# A minibinder against a Dyadobacter PilT domain-containing protein

Target, a PilT domain-containing protein from Dyadobacter: MRLFIDTNVVLDHALFRTTGQPYEAKYILSWADQQRIPMFVSTGSFYTFTYLMEKNGIRQKELADRLLSYLHAFQIAEHDKTSLATALADNFRDIEDSFQYQCALKSGWDFLITNNLRDYRLRDNDKLTIQSPLHFLTNTLQKQKGIDF

Starting binder, 66 residues: NKEEEKIREQVISLKNLLKFYVRHVSEELFKKFYERGIKEIKNEEARKIVTEFYEKLLKKLREASQ

Backbone model:
């Protein structure tokens, strides 16, 4: 099992956000880390982490230390020219989500974890299972809210 | 009831954050994450539970660095 985690799910964890499914995001990241389940983010996601951490007043050594923690916990999935071009030719409403989708497909991951199911629902396929954090916990891991998480 | 469920979610959520960070950050940053997270938990028993868990993890972190 290999998990591609979209930018906003990681940010819910990294910025202590209450948007999306933040409790589920915290469980998944901790669970996968402890189980040694490979977690992946795109290189593009890392630039967004940096931008938003800076926007929240995180600077200098602390910024570097926070980014290093995610670099330590995650592997990096890289975009290439073909994946970017394919993403730009697609019909996503959010073009950054199209970049994430093509990055995940290129690398052959088992799951893409995202809260933005509107665009992704039309792209579910045999190669990549697309789920929200909650859906992954309840349906794939068969965890029970209120008991397990 | 819904209030008890929210408190339980806060405790589990912060515990999961701490379990992640204890493996990936320095002691100094680990303390900062604990302090930031505990501010959002207003229930006294819930704060006590999280604090005891944090201290257990902090002790293990310090022992591993010796």
């Amino acid at each position: 099992m290999r998990l591609f985690i979209d930018t906003n799910v990681v940010l819910d964890h990294a910025l202590f956000r209450t948007t999306g499914q933040p409790y589920e995001a915290k469980y998944i990241l901790s669970w996968a880390d402890q189980q040694r389940i490979p977690m992946f983010v795109s290189t593009g996601s890392f630039y967004t982490f940096t931008y938003l951490m800076e926007k929240n007043g995180i600077r200098q050594k602390e910024l570097a230390d926070r980014l290093l923690s995610y670099l330590h916990a995650f592997q990096i999935a890289e975009h290439d020219k073909t994946s970017l071009a394919t993403a730009l030719a697609d019909n996503f409403r959010d073009i950054e989500d199209s970049f994430q989708y093509q990055c995940a497909l290129k690398s052959g991951w088992d799951f893409l974890i995202t809260n933005n199911l509107r665009d992704y629902r039309l792209r579910d396929n045999d190669k990549l299972t697309i789920q929200s954090p909650l859906h992954f916990l309840t349906n794939t891991l068969q965890k029970q809210k209120g008991i397990d998480f | 009831n819904k209030e008890e469920e929210k408190i339980r979610e806060q405790v589990i959520s912060l515990k999961n954050l701490l379990k992640f960070y204890v493996r990936h950050v320095s002691e100094e940053l680990f303390k900062k994450f604990y302090e930031r997270g505990i501010k959002e938990i207003k229930n006294e028993e819930a704060r006590k539970i999280v604090t005891e868990f944090y201290e257990k993890l902090l002790k293990k972190l310090r022992e591993a660095s010796q």

The site was largely helical. The binder's first helix ran from the target's C-terminal loop (Lys145 to Phe149), past target Tyr23 and Lys26, to a patch formed by target His13, Leu29, Asp33, Tyr70, His72 and Ala73. The second helix lay against target Phe16, Glu62, Asp65 and Arg66.

All structures were modelled, and every statement about binding rests on a computed assessment of the interface, with nothing measured. A script chose the mutations, and each design was built from and compared with the best so far, called the reference. Mutated positions always belong to the binder.

## Glu9 to Arg and Ile12 to Val

Predicted affinity rose with Glu9 to Arg and Ile12 to Val, both in the first helix. Glu9 had rested against target Tyr23 and formed a salt bridge with Lys145. Arg9 kept the Tyr23 contact, bridged to target Glu24 instead, lay along Lys145 and Gly146, and hydrogen-bonded to the backbone of Phe149. These gains plausibly outweighed the like charge of Lys145, although the two mutations were not separated. Ile12 had leaned on target Phe149, while the smaller Val only grazed it and Asp148. This design became the reference.

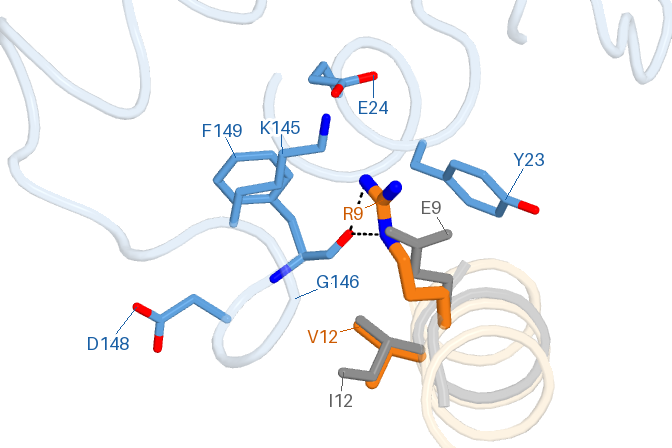
Glu9 to Arg and Ile12 to Val, with old side chains gray, new ones orange, and target residues including Tyr23, Glu24, Lys145 and Phe149 blue. Dashes in these pictures mark polar contacts in a single prediction; some don't hold up in repeat predictions, and the text doesn't count them.

## Leu17 to Phe and Leu29 to Phe

Leu17 to Phe with Leu29 to Phe was expected to reduce affinity sharply, and the binder could not be placed reliably. In the first helix, Leu17 had fitted among target His13, Phe16 and Lys26. In the second, binder Leu29 had met target Glu62 and Asp65. A rigid ring may have been too bulky at either position.

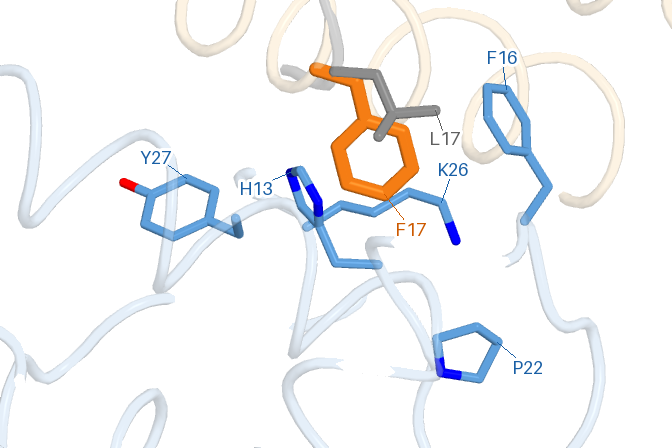
Leu17 to Phe, overlaid on the reference pose near target His13, Phe16 and Lys26.

## Phe20 to Met and Tyr21 to Glu

Predicted affinity fell steeply when the first helix took Phe20 to Met and Tyr21 to Glu. Phe20 had nestled among target His13, Leu29, Asp33, Tyr70 and Ala73, whereas Met reached only Leu29, Ser30 and Asp33. Tyr21 had touched target His13 and Tyr70 and hydrogen-bonded to the latter, but Glu merely brushed His13 and Ser69. Binder Leu17 also lost target His13, and binder Arg36 lost target Phe16. Removing both rings probably left this partly aromatic patch poorly filled.

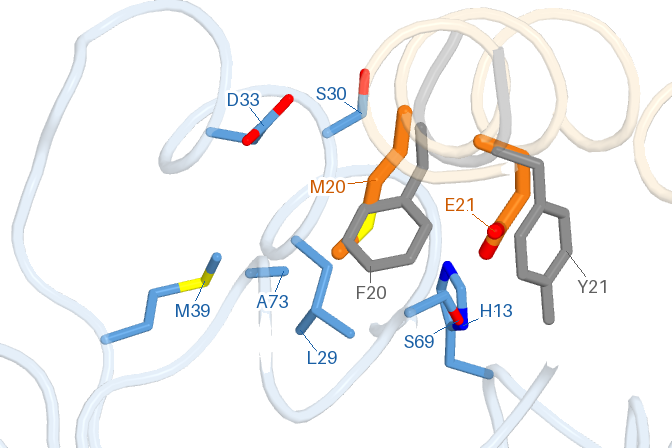
Phe20 to Met and Tyr21 to Glu, with target His13, Leu29, Asp33 and Ser69.

## Phe20 to Met and Arg36 to Met

Combining Phe20 to Met with Arg36 to Met brought a large drop in predicted affinity and left the binding position uncertain. The design gave up the ring beside target His13 and Tyr70, along with the second-helix Arg that had covered target Phe16. Flexible Met may have been a poor substitute for either flat group.

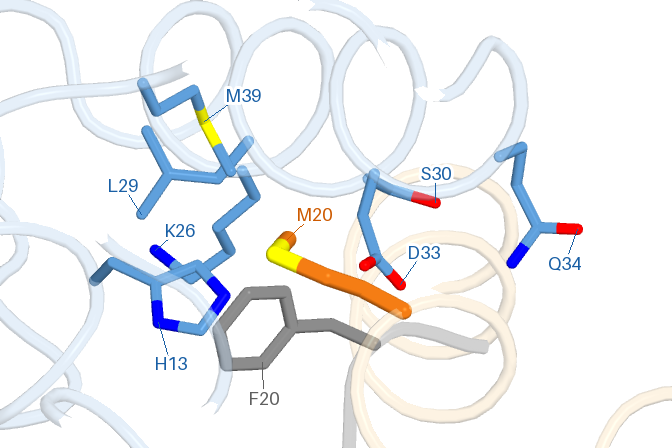
Phe20 to Met, superimposed on the reference pose beside target His13, Leu29 and Asp33.

## Arg8 to His and His24 to Lys

The first-helix pair Arg8 to His and His24 to Lys was expected to reduce affinity greatly. No dependable complex emerged, so only the old contacts offered clues. Arg8 had hydrogen-bonded to the backbone of target Gly146. His24 had hydrogen-bonded to target Asp33 and His72 while touching Ser69 and Ala73. Lys can only donate hydrogen bonds and lacks a compact ring, so it may not have fitted this arrangement.

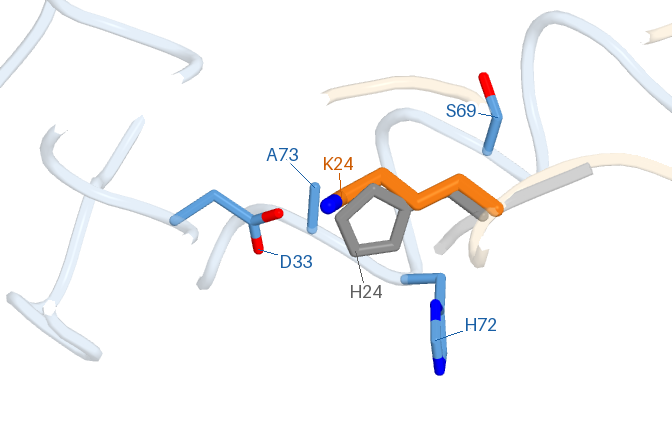
His24 to Lys, laid onto the reference pose among target Asp33, Ser69, His72 and Ala73.

## Ser13 to Gly and Phe33 to Met

Ser13 to Gly together with Phe33 to Met was expected to enhance affinity. In the first helix, Ser13 had sat against target Tyr23, and Gly only skimmed Tyr23 and Lys26. In the second, Met33 kept the contacts Phe had made with target Phe16 and Arg66, and binder Leu29 now reached Arg66 too. Slimmer side chains may have let the helices settle more comfortably, but the contacts did not show which mutation helped. Both were carried forward in the new reference.

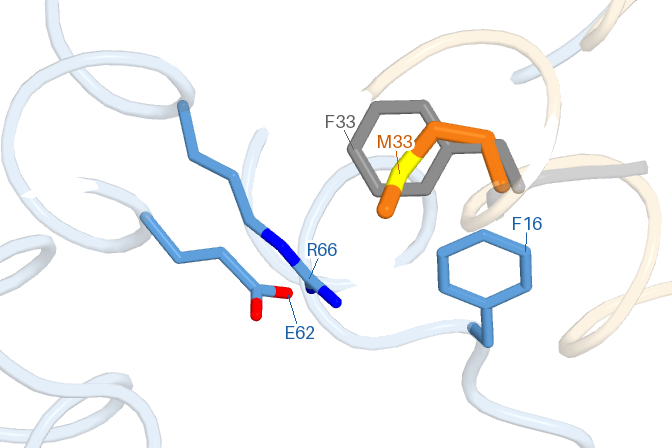
Phe33 to Met, with target Phe16, Glu62 and Arg66.

## Glu5 to Ser and Phe20 to Tyr

With Glu5 to Ser and Phe20 to Tyr, predicted affinity plunged and the model found no trustworthy placement. Glu5, early in the first helix, had touched target Gly146. Tyr added only a hydroxyl to the ring at position 20, but that group needs room and a hydrogen-bond partner, which the pocket by target Leu29 and Ala73 may not have offered.

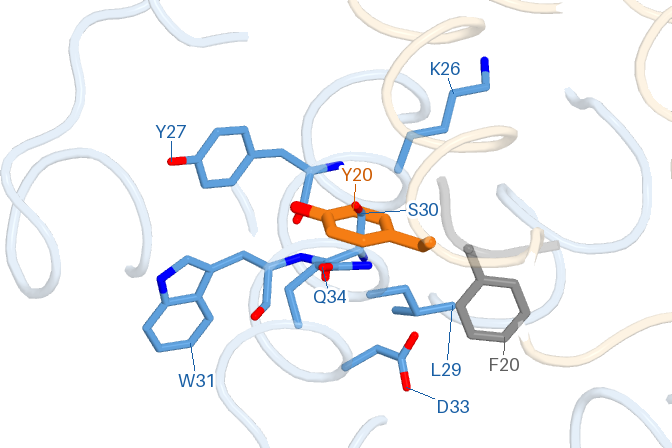
Phe20 to Tyr, overlaid on the reference pose near target Leu29, Ser30 and Asp33.

## Val12 to Leu and Phe20 to His

A large fall in predicted affinity followed Val12 to Leu and Phe20 to His, with the docking left in doubt. Val12 had made only glancing contact with target Asp148 and Phe149. His kept a ring at position 20, but a smaller, more polar one, perhaps ill suited to the nonpolar side chains of target Leu29 and Ala73.

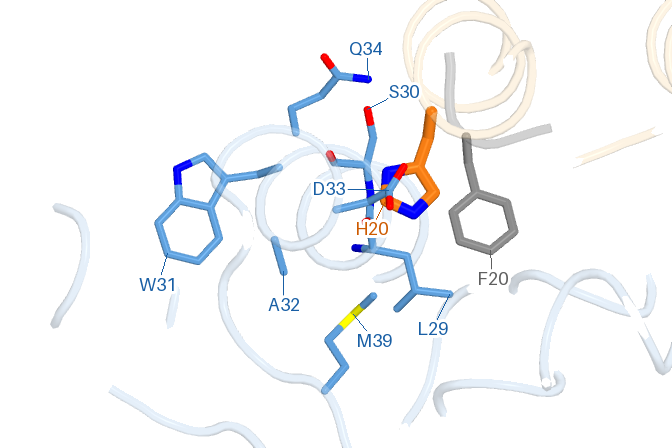
Phe20 to His, placed on the reference pose beside target Leu29, Asp33 and Gln34.

## Arg9 to Met and Lys32 to Ala

Arg9 to Met plus Lys32 to Ala was expected to reduce affinity. Met9 held only target Tyr23, losing the salt bridge to Glu24 and the grip on the C-terminal loop. In the second helix, Ala32 could not replace the salt bridge from Lys to target Glu62. Binder Arg8 gained a hydrogen bond to the backbone of target Phe149, and binder Asn16 one to target Ser30, but these apparently did not make up for the lost charge pairs.

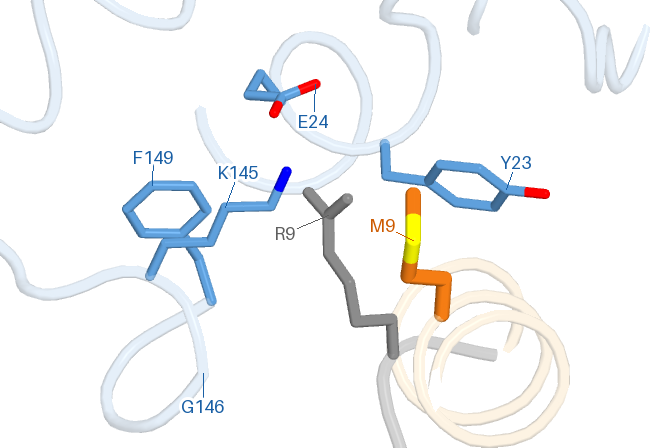
Arg9 to Met, with target Tyr23, Glu24, Lys145 and Phe149.

## Arg23 to Glu and Lys32 to Met

Predicted affinity dropped far below the reference with Arg23 to Glu and Lys32 to Met. Arg23, in the first helix, had formed a salt bridge with target Asp33, as Lys32 had with target Glu62. Neither replacement kept a steady contact, and binder Arg9, Asn16 and Tyr21 lost target Phe149, Ser30 and Tyr70, respectively. Besides the broken bridges, repulsion between the new Glu and target Asp33 may have loosened the interface.

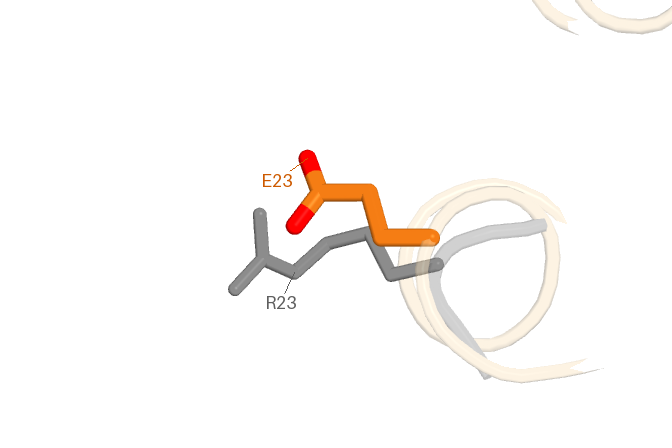
Arg23 to Glu, with the old binder laid onto the new pose and no target residue close enough to draw.

## Phe20 to Tyr and Glu40 to Arg

Pairing Phe20 to Tyr with Glu40 to Arg was expected to reduce affinity severely, and the modelled arrangement was unreliable. Glu40, in the second helix, had been only at the fringe of target Thr18. The repeated result with Tyr20 cast suspicion on its hydroxyl, though the charge reversal could also have contributed.

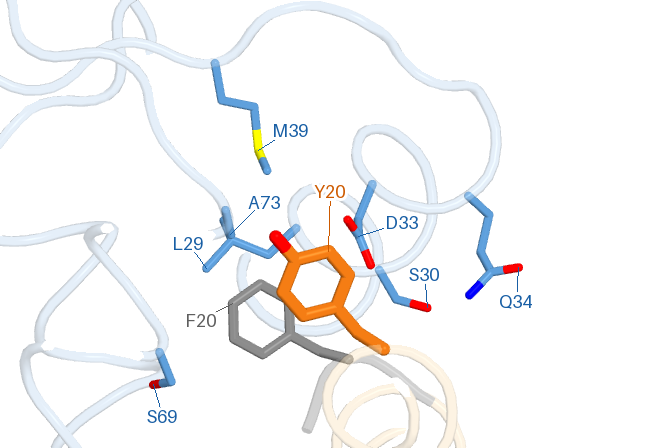
Phe20 to Tyr, superimposed on the reference pose near target Leu29, Asp33 and Ala73.

## Leu29 to Ile and Met33 to Arg

Predicted affinity stayed about level with Leu29 to Ile and Met33 to Arg. Binder Ile29 kept target Asp65 but lost Glu62 and Arg66. Binder Arg33 gave up target Phe16, remained against Arg66 despite their like charges, and hydrogen-bonded to the backbone of Ala14. The new bond may have offset the lost packing. The reference was retained.

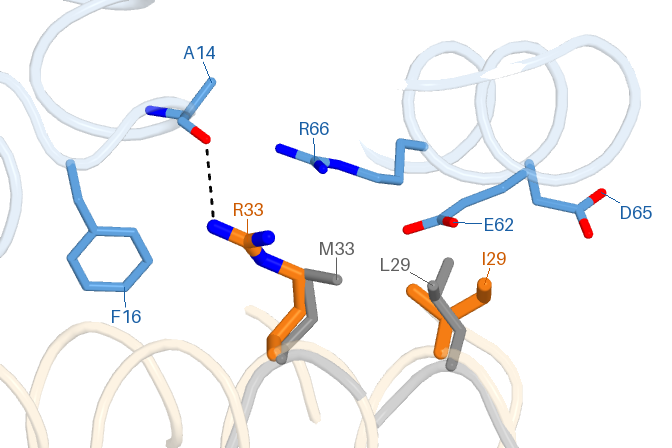
Leu29 to Ile and Met33 to Arg, with target Ala14, Phe16, Asp65 and Arg66.

## Phe20 to Leu and Arg23 to Met

Phe20 to Leu alongside Arg23 to Met cut predicted affinity heavily and yielded no credible docking. Leu was still hydrophobic but probably too small to span the pocket from target His13 to Ala73. Uncharged Met could not form the salt bridge with target Asp33.

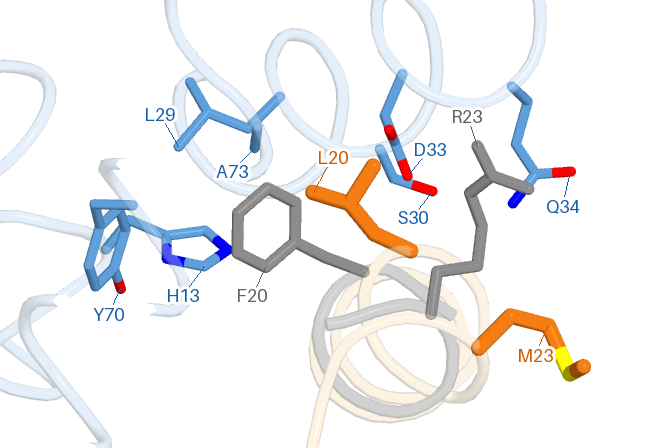
Phe20 to Leu and Arg23 to Met, overlaid on the reference pose by target His13, Asp33, Tyr70 and Ala73.

## Glu5 to Ala and Asn16 to Asp

After Glu5 to Ala and Asn16 to Asp, predicted affinity fell. Ala5 no longer reached target Gly146. Midway along the first helix, Asn16 had touched target Lys26, Tyr27 and Ser30, and Asp lost Ser30 without forming a salt bridge to Lys26. Binder Arg36 gained a bridge to target Glu62, though it also neared the positive Arg66. Binder Arg9 lost target Glu24, Lys145 and Gly146, suggesting that this end of the helix had loosened.

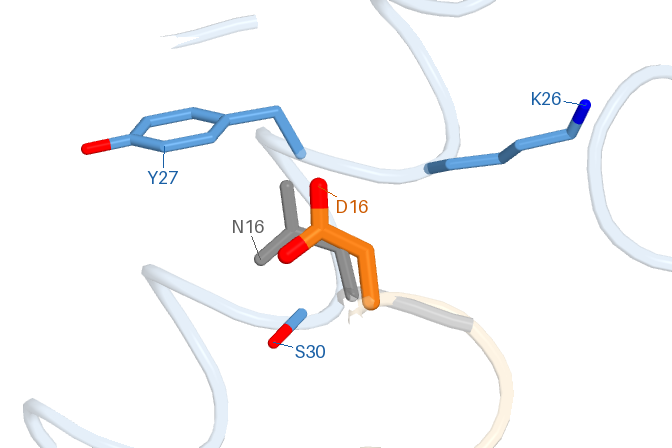
Asn16 to Asp, with target Lys26, Tyr27 and Ser30.

## Arg8 to Leu and Val12 to Ile

The design with Arg8 to Leu and Val12 to Ile was expected to have reduced affinity. Leu8 could not hydrogen-bond to target Gly146, and Ile12 lay against target Tyr23 instead of skirting the C-terminal loop. Binder Glu5 and Arg9 also lost contacts with that loop. Its partial release seemed to outweigh new contacts from binder Leu14 to target Phe16 and Thr18, and a hydrogen bond from binder Asn16 to target Ser30.

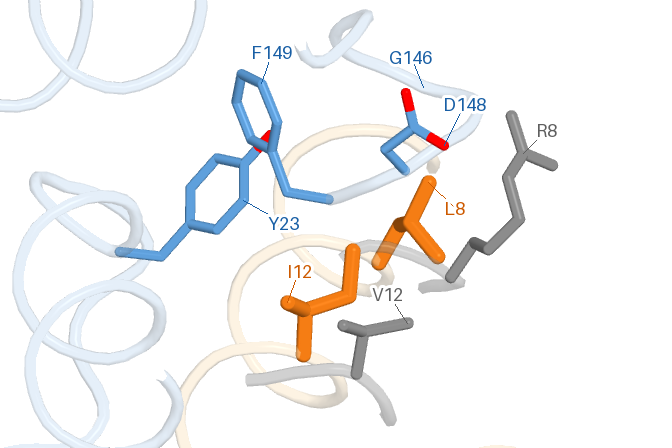
Arg8 to Leu and Val12 to Ile, with target Tyr23, Gly146, Asp148 and Phe149.

## Arg9 to His and Phe20 to Tyr

Arg9 to His combined with Phe20 to Tyr sent predicted affinity far down, and the binder's position was unresolved. His is shorter than Arg and mostly neutral, so it was unlikely to link target Glu24 and Phe149. Tyr again added a hydroxyl to the pocket, and either change could have been costly.

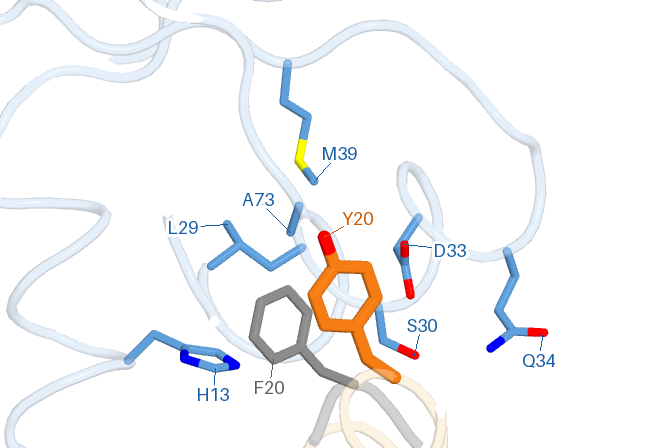
Phe20 to Tyr, laid onto the reference pose near target His13, Leu29, Asp33 and Ala73.

## Arg9 to Leu and Arg23 to Lys

Predicted affinity declined with Arg9 to Leu and Arg23 to Lys. Binder Lys23 preserved the salt bridge with target Asp33 and added a hydrogen bond to its backbone. Leu9, like Met earlier, kept only target Tyr23, making it the likelier cause. Binder Arg8 and Val12 picked up contacts with the target's C-terminal loop, but nothing replaced the bridge to Glu24.

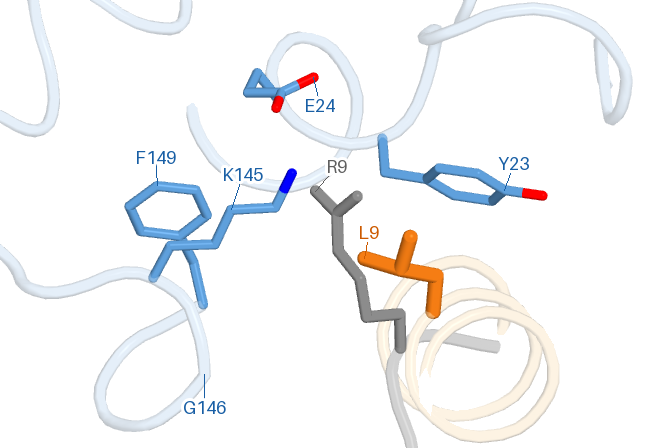
Arg9 to Leu, with target Tyr23, Glu24, Lys145 and Phe149.

## Phe20 to Leu and Arg23 to Glu

Phe20 to Leu and Arg23 to Glu together were expected to reduce affinity drastically, and no convincing complex was obtained. The design removed the ring from the pocket and put a negative charge where Arg had paired with target Asp33. Both changes plausibly disturbed the same patch.

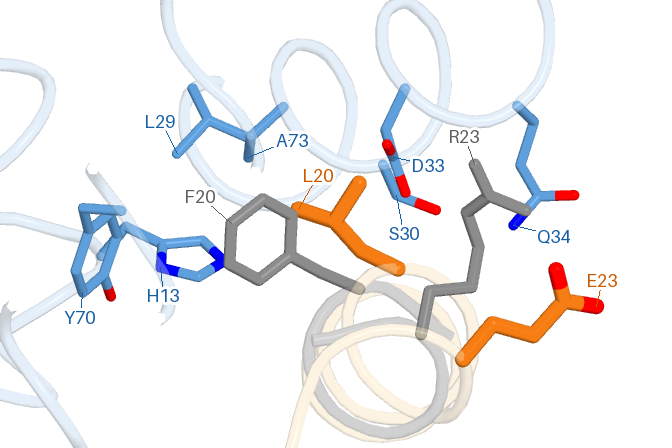
Phe20 to Leu and Arg23 to Glu, placed on the reference pose by target His13, Leu29, Asp33 and Tyr70.

## Arg36 to Leu and Glu40 to Ala

The second-helix mutations Arg36 to Leu and Glu40 to Ala caused a steep fall in predicted affinity, with no reliable binding geometry. Binder Arg36 had rested on target Phe16, and Glu40 had only grazed target Thr18. Leu may have lacked the reach or charge to engage the ring, but these modest contacts did not fully explain so large an effect.

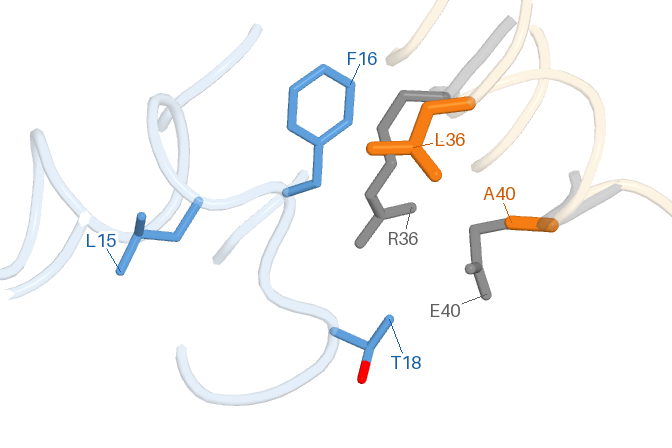
Arg36 to Leu and Glu40 to Ala, overlaid on the reference pose near target Leu15, Phe16 and Thr18.

## The final design

The best design carried Glu9 to Arg, Ile12 to Val, Ser13 to Gly and Phe33 to Met. Its predicted affinity was far above that of the starting binder, and its interface was modelled with confidence.

Final sequence: NKEEEKIRRQVVGLKNLLKFYVRHVSEELFKKMYERGIKEIKNEEARKIVTEFYEKLLKKLREASQ

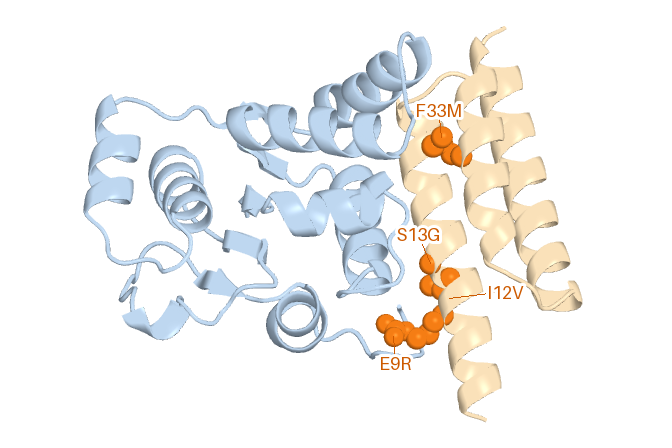
The final complex, with the target pale blue, the binder pale orange and the side chains that differ from the start as orange spheres.

## What the target favored

The predictions favored a core of binder Leu17, Phe20, Tyr21 and His24 against the patch around target His13, Asp33 and Tyr70. Every design that replaced Phe20, whether with Met, Leu, His or Tyr, had much lower predicted affinity. Mutations always came in pairs, so this and the other preferences remained inferences.

Around that core, the models favored positive side chains facing the target's acids: Arg9 for Glu24, Arg23 for Asp33 (where Lys also kept the bridge) and Lys32 for Glu62. They also favored keeping binder Arg8 at the target's C-terminal loop, Asn16 by target Ser30 and Arg36 on target Phe16. Small residues at binder positions 12 and 13 and Met at 33 accompanied the predicted gains, while Ile29 with Arg33 was tolerated.

The changes to avoid, according to the predictions, were losing or altering the rings of the core, enlarging both binder Leu17 and Leu29 to Phe, and neutralizing or reversing the positive charges that faced the target's acidic residues.